Interviewer: The target is a bacterial FHA domain-containing protein: MPQRAVLTVTRGPNQDDAISLDTGSCRLIGRHLSDNETVMIDRDGNRLLDGQAARILTSHLKDRAPATGVSPVEGFSVNAFERGPDVILADDSISRAHAMIFLDTNGLGVIDLASTNGTFINNDRIGSALAKDGDVLTIGSSELGLQIK

The starting nanobody, numbered sequentially along its chain, is: QVQLVESGGGLVQAGGSLRLSCAASGRTSFLNAMGWFRQAPGKEREFVAAIGLYVDRTYYADSVKGRFTISRDNAKNTVYLQMNSLKPEDTAVYYCAAKDELGSPRDEERYDYWGQGTQVTVSS

Computed backbone of the complex, before any changes:
Amino acid sequence: MPQRAVLTVTRGPNQDDAISLDTGSCRLIGRHLSDNETVMIDRDGNRLLDGQAARILTSHLKDRAPATGVSPVEGFSVNAFERGPDVILADDSISRAHAMIFLDTNGLGVIDLASTNGTFINNDRIGSALAKDGDVLTIGSSELGLQIK
Amino acid sequence: QVQLVESGGGLVQAGGSLRLSCAASGRTSFLNAMGWFRQAPGKEREFVAAIGLYVDRTYYADSVKGRFTISRDNAKNTVYLQMNSLKPEDTAVYYCAAKDELGSPRDEERYDYWGQGTQVTVSS
Repeated sequence: MPQRAVLTVTRGPNQDDAISLDTGSCRLIGRHLSDNETVMIDRDGNRLLDGQAARILTSHLKDRAPATGVSPVEGFSVNAFERGPDVILADDSISRAHAMIFLDTNGLGVIDLASTNGTFINNDRIGSALAKDGDVLTIGSSELGLQIK
Repeated sequence: QVQLVESGGGLVQAGGSLRLSCAASGRTSFLNAMGWFRQAPGKEREFVAAIGLYVDRTYYADSVKGRFTISRDNAKNTVYLQMNSLKPEDTAVYYCAAKDELGSPRDEERYDYWGQGTQVTVSS
């Protein structure tokens, strides 16, 4: 039975919004763009990650793989995680490429992409950590409650 | 990457009922809401109803509250619109829509995936 994670925004401008991902998937969390901002996007409409973000992800994902065998695609793809649509939050205190979340059989991995304000799990600042069912992620001023089903 | 297929439209007398169905297929695991919009001849498309797929919340246009009910089948990625007490002004093409972008399910611009539409005609 496939495992799924659901993140519900419990505080912040997106309160009551929810997103999900299945085992073997990843999603970038970032801020919506102001009128004067642009970003590079890949062919799927997702934000291209710069070299620093890609190196951070590669460093933390070396030992984690969904074992899907998926070939790399434009943008970030390490150990064949399938990248879903970016999670774009309206919270201005979030970096444009703030954190990556990904789900494997161990749980929800969360990797901070050198964000300005940091990424937190249950109020503990993290660089890379595994979140468990019931944990609360804090990204900027937004809080997201995690359910793993 | 997501396909939406509507069914259940047709001709009905005023005061009657219809049930529309919308089945989603493809990369549906990222969807966070599905809904219905309608367009009458010569008018702009308007919001009718929506349902959150992971938040237990439904949304309705004022013109249909109390008459229309949106629901979903969790196992099949299918949403339904039960339309009761139909009026001639409910005559329109009804479009199923789905989104993976965050934001209000009432906002048409948030929806990237659209069905082909199904005609509902309510005769007086």

Designer: Every structure and outcome here is a computed prediction, not a laboratory measurement.

Interviewer: Does R57M+L102F retain, exceed or fall short of the binding of our template, the starting nanobody?

Designer: It is predicted to fall far short. In the template, binder R57 forms a salt bridge with target D16, and binder L102 rests against target D17 and I19. Methionine removes the charge and phenylalanine adds bulk, but the variant cannot be placed reliably, so the cause stays open.

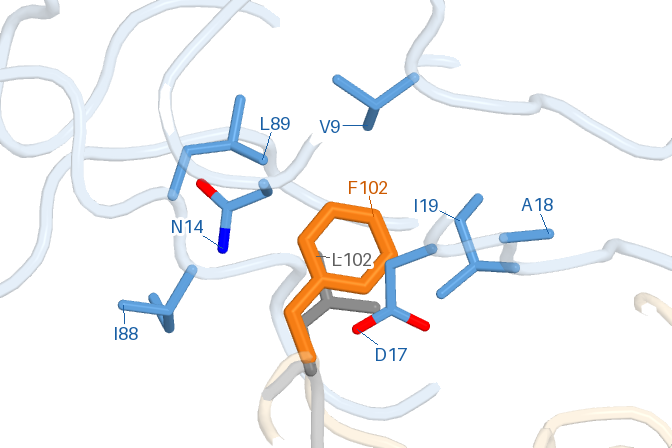
L102F near target D17, I19 and L89, with the old side chain gray, the new one orange and target residues blue. The close-ups each come from a single predicted structure, whose polar contacts are dashed; the text counts only contacts that most of the models share.

Interviewer: Good or bad for binding: Y54L+R57K?

Designer: Good, by prediction, and this becomes the template. In CDR2, leucine gives up tyrosine's hydrogen bonds to target R4 and S20 but lies against target V6, A18, I19 and S20, a largely nonpolar strand surface that plausibly suits it. K57 loses the bridge to target D16. Elsewhere, binder S29 and N32 gain hydrogen bonds to target R4 and A18 respectively, and binder K99 pairs with target D17. Neither substitution earns the credit alone.

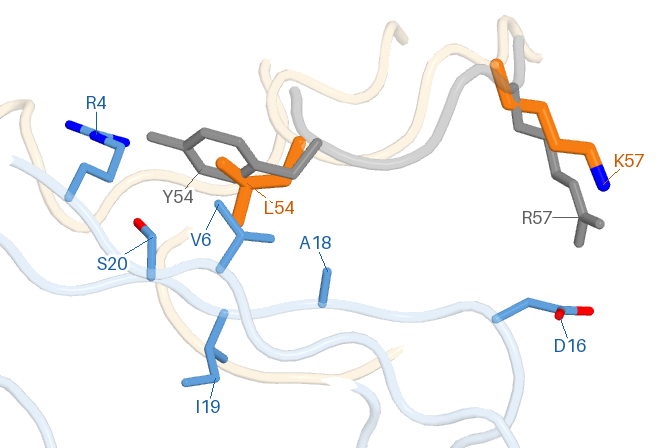
Y54L+R57K with target R4, V6, D16, A18, I19 and S20.

Interviewer: Is F30W+D100H predicted to strengthen or weaken binding?

Designer: To strengthen it, so both carry forward. In CDR1, W30 covers target S25, R27, G84 and P85 as phenylalanine does, but lets go of L21. In CDR3, H100 stays against target P85 without aspartate's backbone hydrogen bond to target R27. The binder's K99 salt bridge also disappears. These losses don't explain the gain.

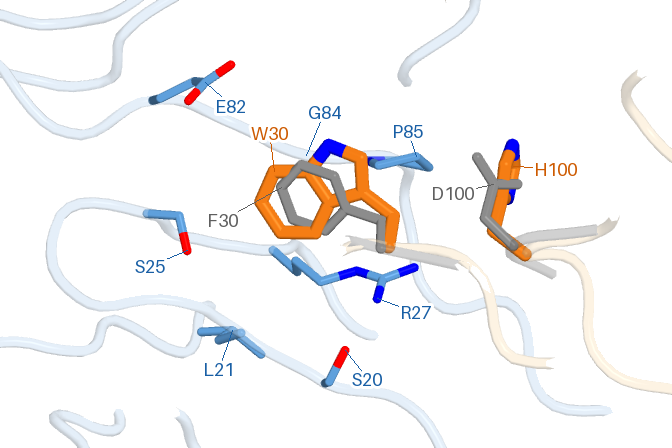
F30W+D100H with target S25, R27, G84 and P85.

Interviewer: Would W30V+L102R make the binder better?

Designer: Probably not; it looks far worse, with no dependable binding arrangement. Valine is much smaller than the ring lying over target G84 and P85, and arginine brings charge where leucine meets target I19. Either could be responsible.

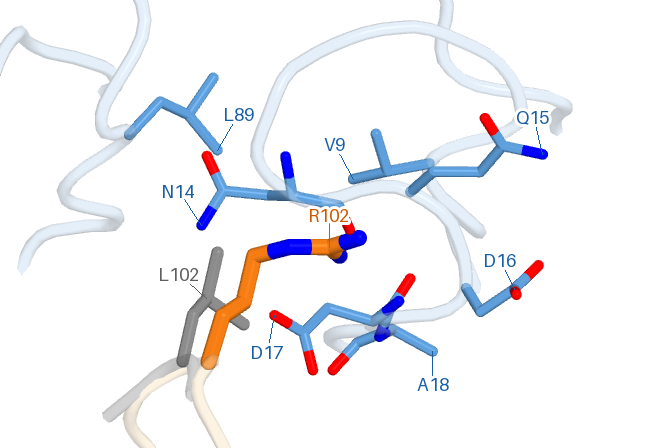
L102R, overlaid on the template's pose, near target N14, D17 and L89.

Interviewer: I'm deciding whether to order R27K+G103Y. Does it bind better or worse than the template?

Designer: Far worse, the prediction says, and its position on the target is uncertain. In the template, binder R27 forms a salt bridge with target E82, and the backbone of binder G103 bonds to target D17. Lysine keeps the charge with less reach, while tyrosine may crowd or stiffen CDR3.

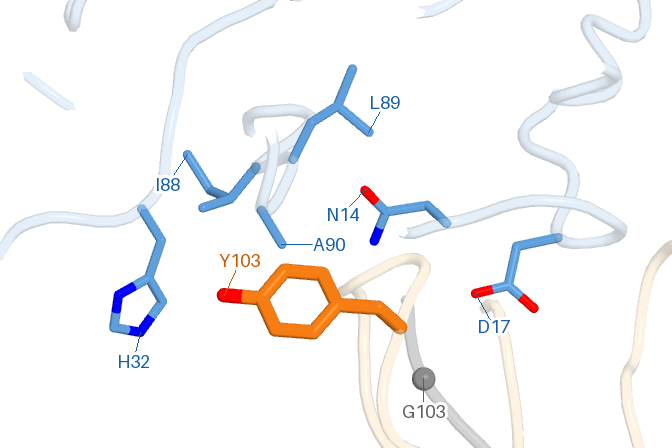
G103Y near target N14, D17, I88 and L89.

Interviewer: Does L102K retain, exceed or fall short of the template's binding?

Designer: Predicted binding falls far short, and no trustworthy placement emerges. Lysine might seem a natural partner for target D17, but leucine also touches target I19. I infer that this spot needs a branched, nonpolar side chain more than an opposite charge.

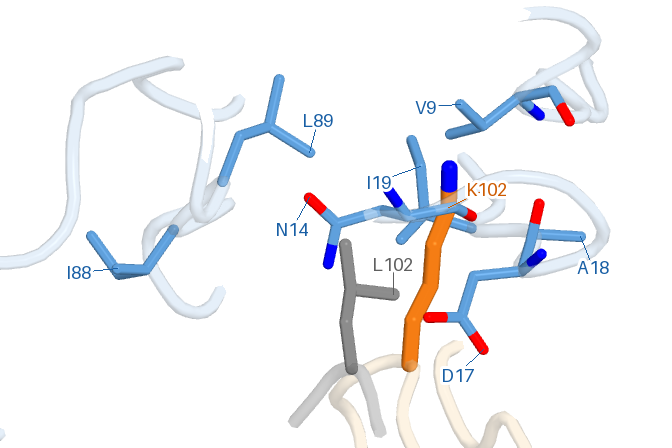
L102K, overlaid on the template's pose, near target D17, I19 and L89.

Interviewer: Good or bad for binding: W30H+G103R?

Designer: Very bad, as modelled, with no settled position on the target. Histidine offers target G84 and P85 a smaller, more polar ring than tryptophan. Arginine replaces the flexible glycine whose backbone holds target D17. Their effects can't be separated.

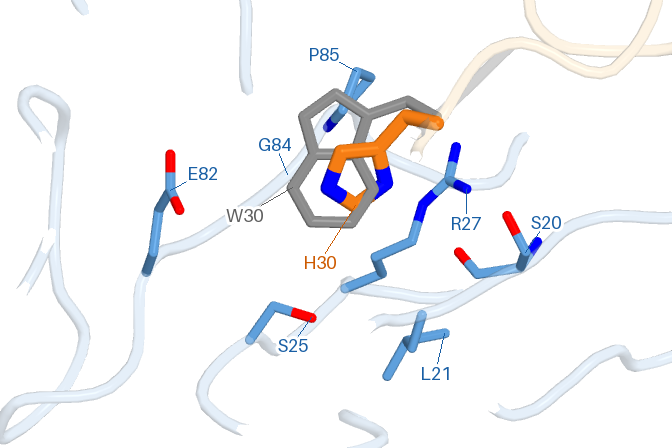
W30H, overlaid on the template's pose, near target R27, G84 and P85.

Interviewer: Is V55I+P105R predicted to strengthen or weaken binding?

Designer: Neither; predicted binding stays about the same, and the template stands. Valine only grazes target D16 and A18, whereas I55 sits against D17 and A18. R105 makes a salt bridge to target D17 where proline has no lasting contact, and binder N32 also bonds to D17. However, binder L54 leaves target V6, so gains and losses may cancel.

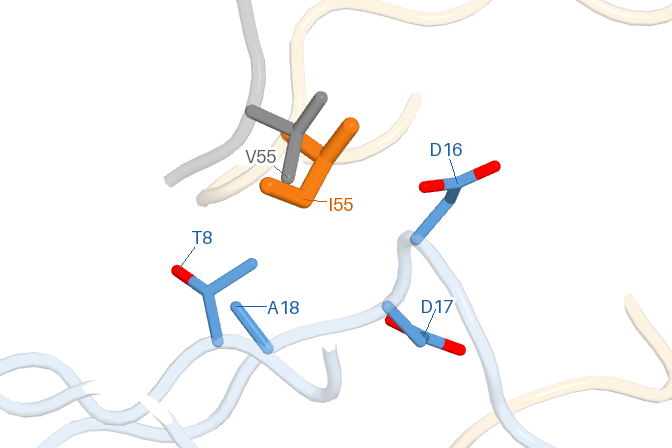
V55I with target T8, D16, D17 and A18.

Interviewer: Would S29G+G103K make the binder better?

Designer: Probably not; it looks much worse. Binder S29 makes backbone hydrogen bonds to target R4 and S20 and also bonds to D22, while glycine keeps only the R4 link. K103 preserves the backbone bond to target D17. The visible loss is at position 29, though lysine may contribute.

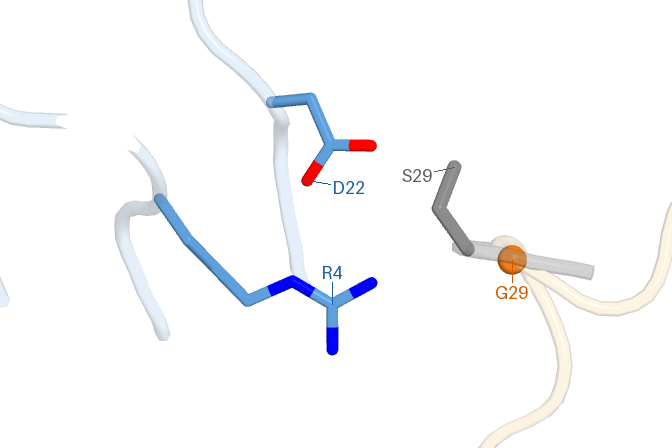
S29G with target R4 and D22.

Interviewer: Suppose I order L54H. Does it bind better or worse than the template?

Designer: Worse; predicted binding drops. Histidine touches the same target residues as leucine and adds a hydrogen bond to target S20. Binder N32 and V55 gain contact with target D17, but binder S29 loses its bond to target R4. A polar ring probably suits the surface around target V6 and A18 less well, despite the added bond.

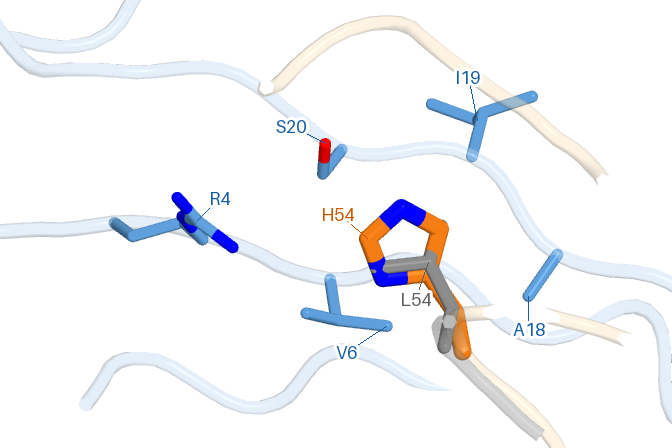
L54H with target R4, V6, A18, I19 and S20.

Interviewer: Does E101R retain, exceed or fall short of the template's binding?

Designer: It is predicted to exceed it, and becomes the template. Neither side chain at this CDR3 position touches the target consistently, so contacts offer no explanation. Reversing the charge might help at a distance, since the target site includes acidic D16, D17 and E82.

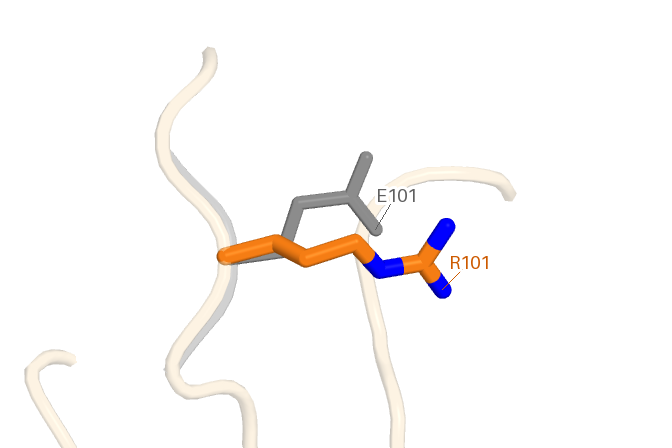
E101R, with no target residue close enough to draw.

Interviewer: Good or bad for binding: V55I alone?

Designer: Neither, in the prediction, so valine stays. It brushes target T8, D16 and A18, and isoleucine settles more firmly against D16 and A18. Slightly more bulk at this CDR2 position apparently adds little.

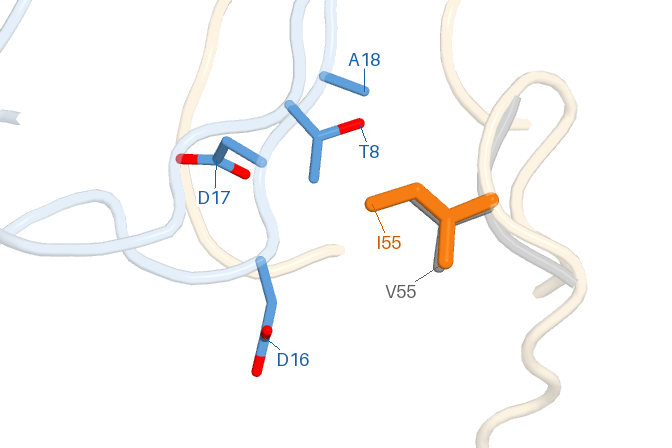
V55I beside target T8, D16, D17 and A18.

Interviewer: Is S29G+L54F predicted to strengthen or weaken binding?

Designer: To weaken it greatly. G29 keeps the backbone bond to target S20 but loses the links to R4 and D22. F54 meets the same target residues as leucine. Both variants carrying S29G fare badly, which casts suspicion on it, but neither isolates it.

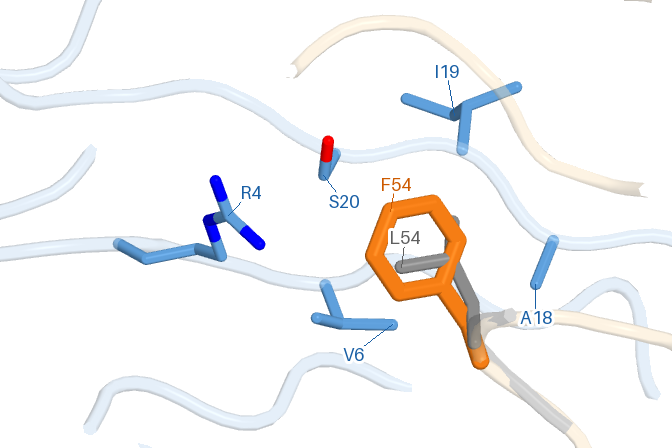
L54F with target R4, V6, A18, I19 and S20.

Interviewer: Would L102P make the binder better?

Designer: Probably not; it looks far worse. In this template, leucine nestles among target N14, D17, I19 and L89. Proline loses N14 but adds V87 and I88, while binder W30 reaches target L21 and binder N32 bonds to the backbone of target A18. That hardly accounts for the drop. Perhaps proline's rigid ring strains the loop or fills the space less well.

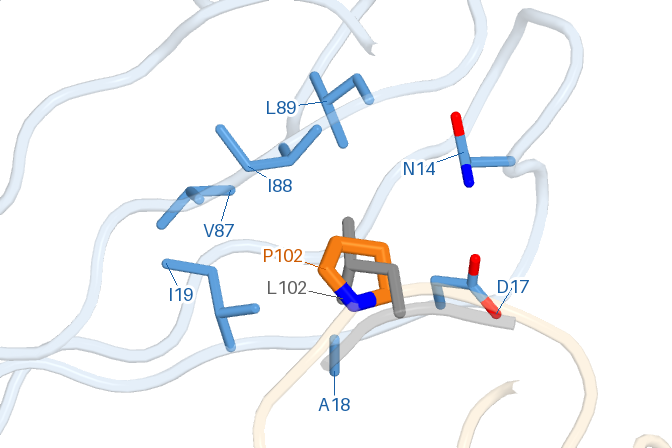
L102P with target N14, D17, I19, V87, I88 and L89.

Interviewer: I'm weighing an order for R27S+L54K. Better or worse than the template?

Designer: Far worse; expected binding drops sharply. Serine loses the salt bridge to target E82. K54 bonds to target S20 but leaves V6 and I19, and its positive charge sits near target R4, which likely repels it. Binder S29 also loses target R4, and binder L102 loses target L89. Either substitution could contribute.

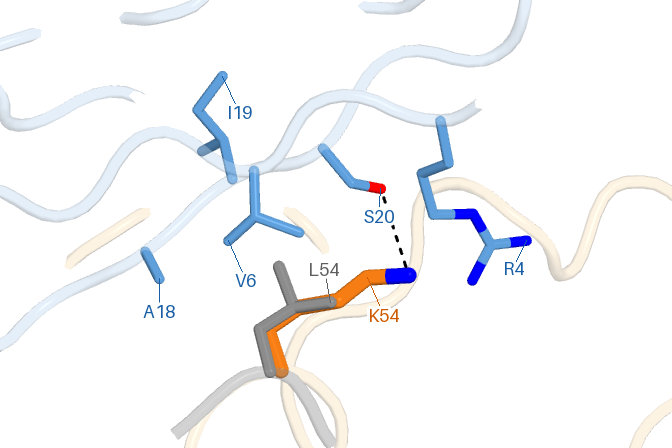
L54K with target R4, V6, A18, I19 and S20.

Interviewer: Does N32D+L54A retain, exceed or fall short of the template's binding?

Designer: It falls far short in the prediction. Position 32 in CDR1 only skims target A18 either way. A54 keeps target A18 and I19 but loses V6 and S20. The backbones of binder L53 and A54 now bond to target R4, while binder S29 loses its backbone bonds and binder L102 leaves target L89. The smaller side chain may let the loops shift, though aspartate's charge could matter too.

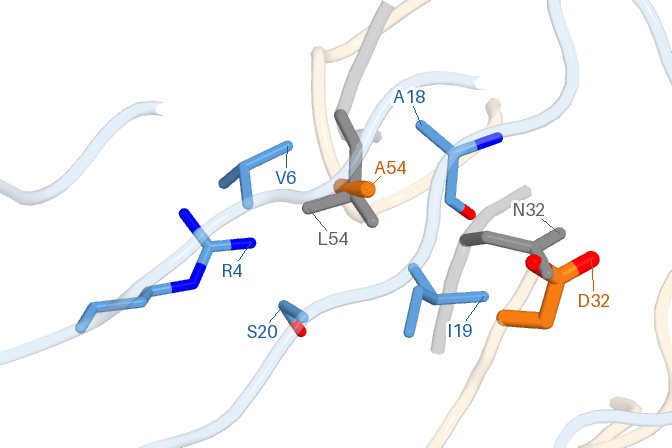
N32D+L54A with target R4, V6, A18, I19 and S20.

Interviewer: Which design comes out best overall?

Designer: The one carrying F30W+Y54L+R57K+D100H+E101R. It is predicted to bind far better than the start, with a confidently modelled interface.

Its sequence is: QVQLVESGGGLVQAGGSLRLSCAASGRTSWLNAMGWFRQAPGKEREFVAAIGLLVDKTYYADSVKGRFTISRDNAKNTVYLQMNSLKPEDTAVYYCAAKHRLGSPRDEERYDYWGQGTQVTVSS

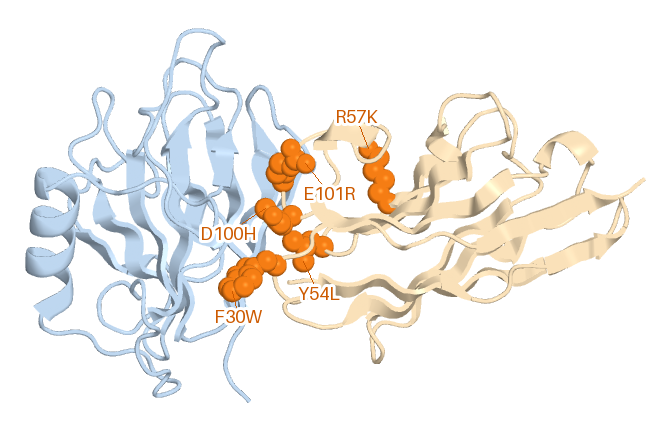
The final complex, with the target pale blue, the binder pale orange and side chains that differ from the start as orange spheres.

Interviewer: What does this target want from a binder?

Designer: The predictions favor leucine at binder position 54, against target V6, A18, I19 and S20, and at 102, against target N14, D17, I19 and L89. Single substitutions support both, and also favor arginine over glutamate at 101, despite its lack of steady contact.

The other preferences rest on paired substitutions and are less certain. They point to a large aromatic at binder 30 over target G84 and P85, with binder H100 also touching P85. They also favor serine at 29 for hydrogen bonds to target R4, S20 and D22, arginine at 27 for target E82, and glycine at 103, whose backbone bonds to target D17.

The predictions disfavor positive charge or proline at 102 and histidine at 54. More tentatively, they argue against lysine near target R4, shrinking binder 29, 30 or 54, and enlarging 103. Added contacts alone, as with I55, H54 or P102, do not assure better predicted binding.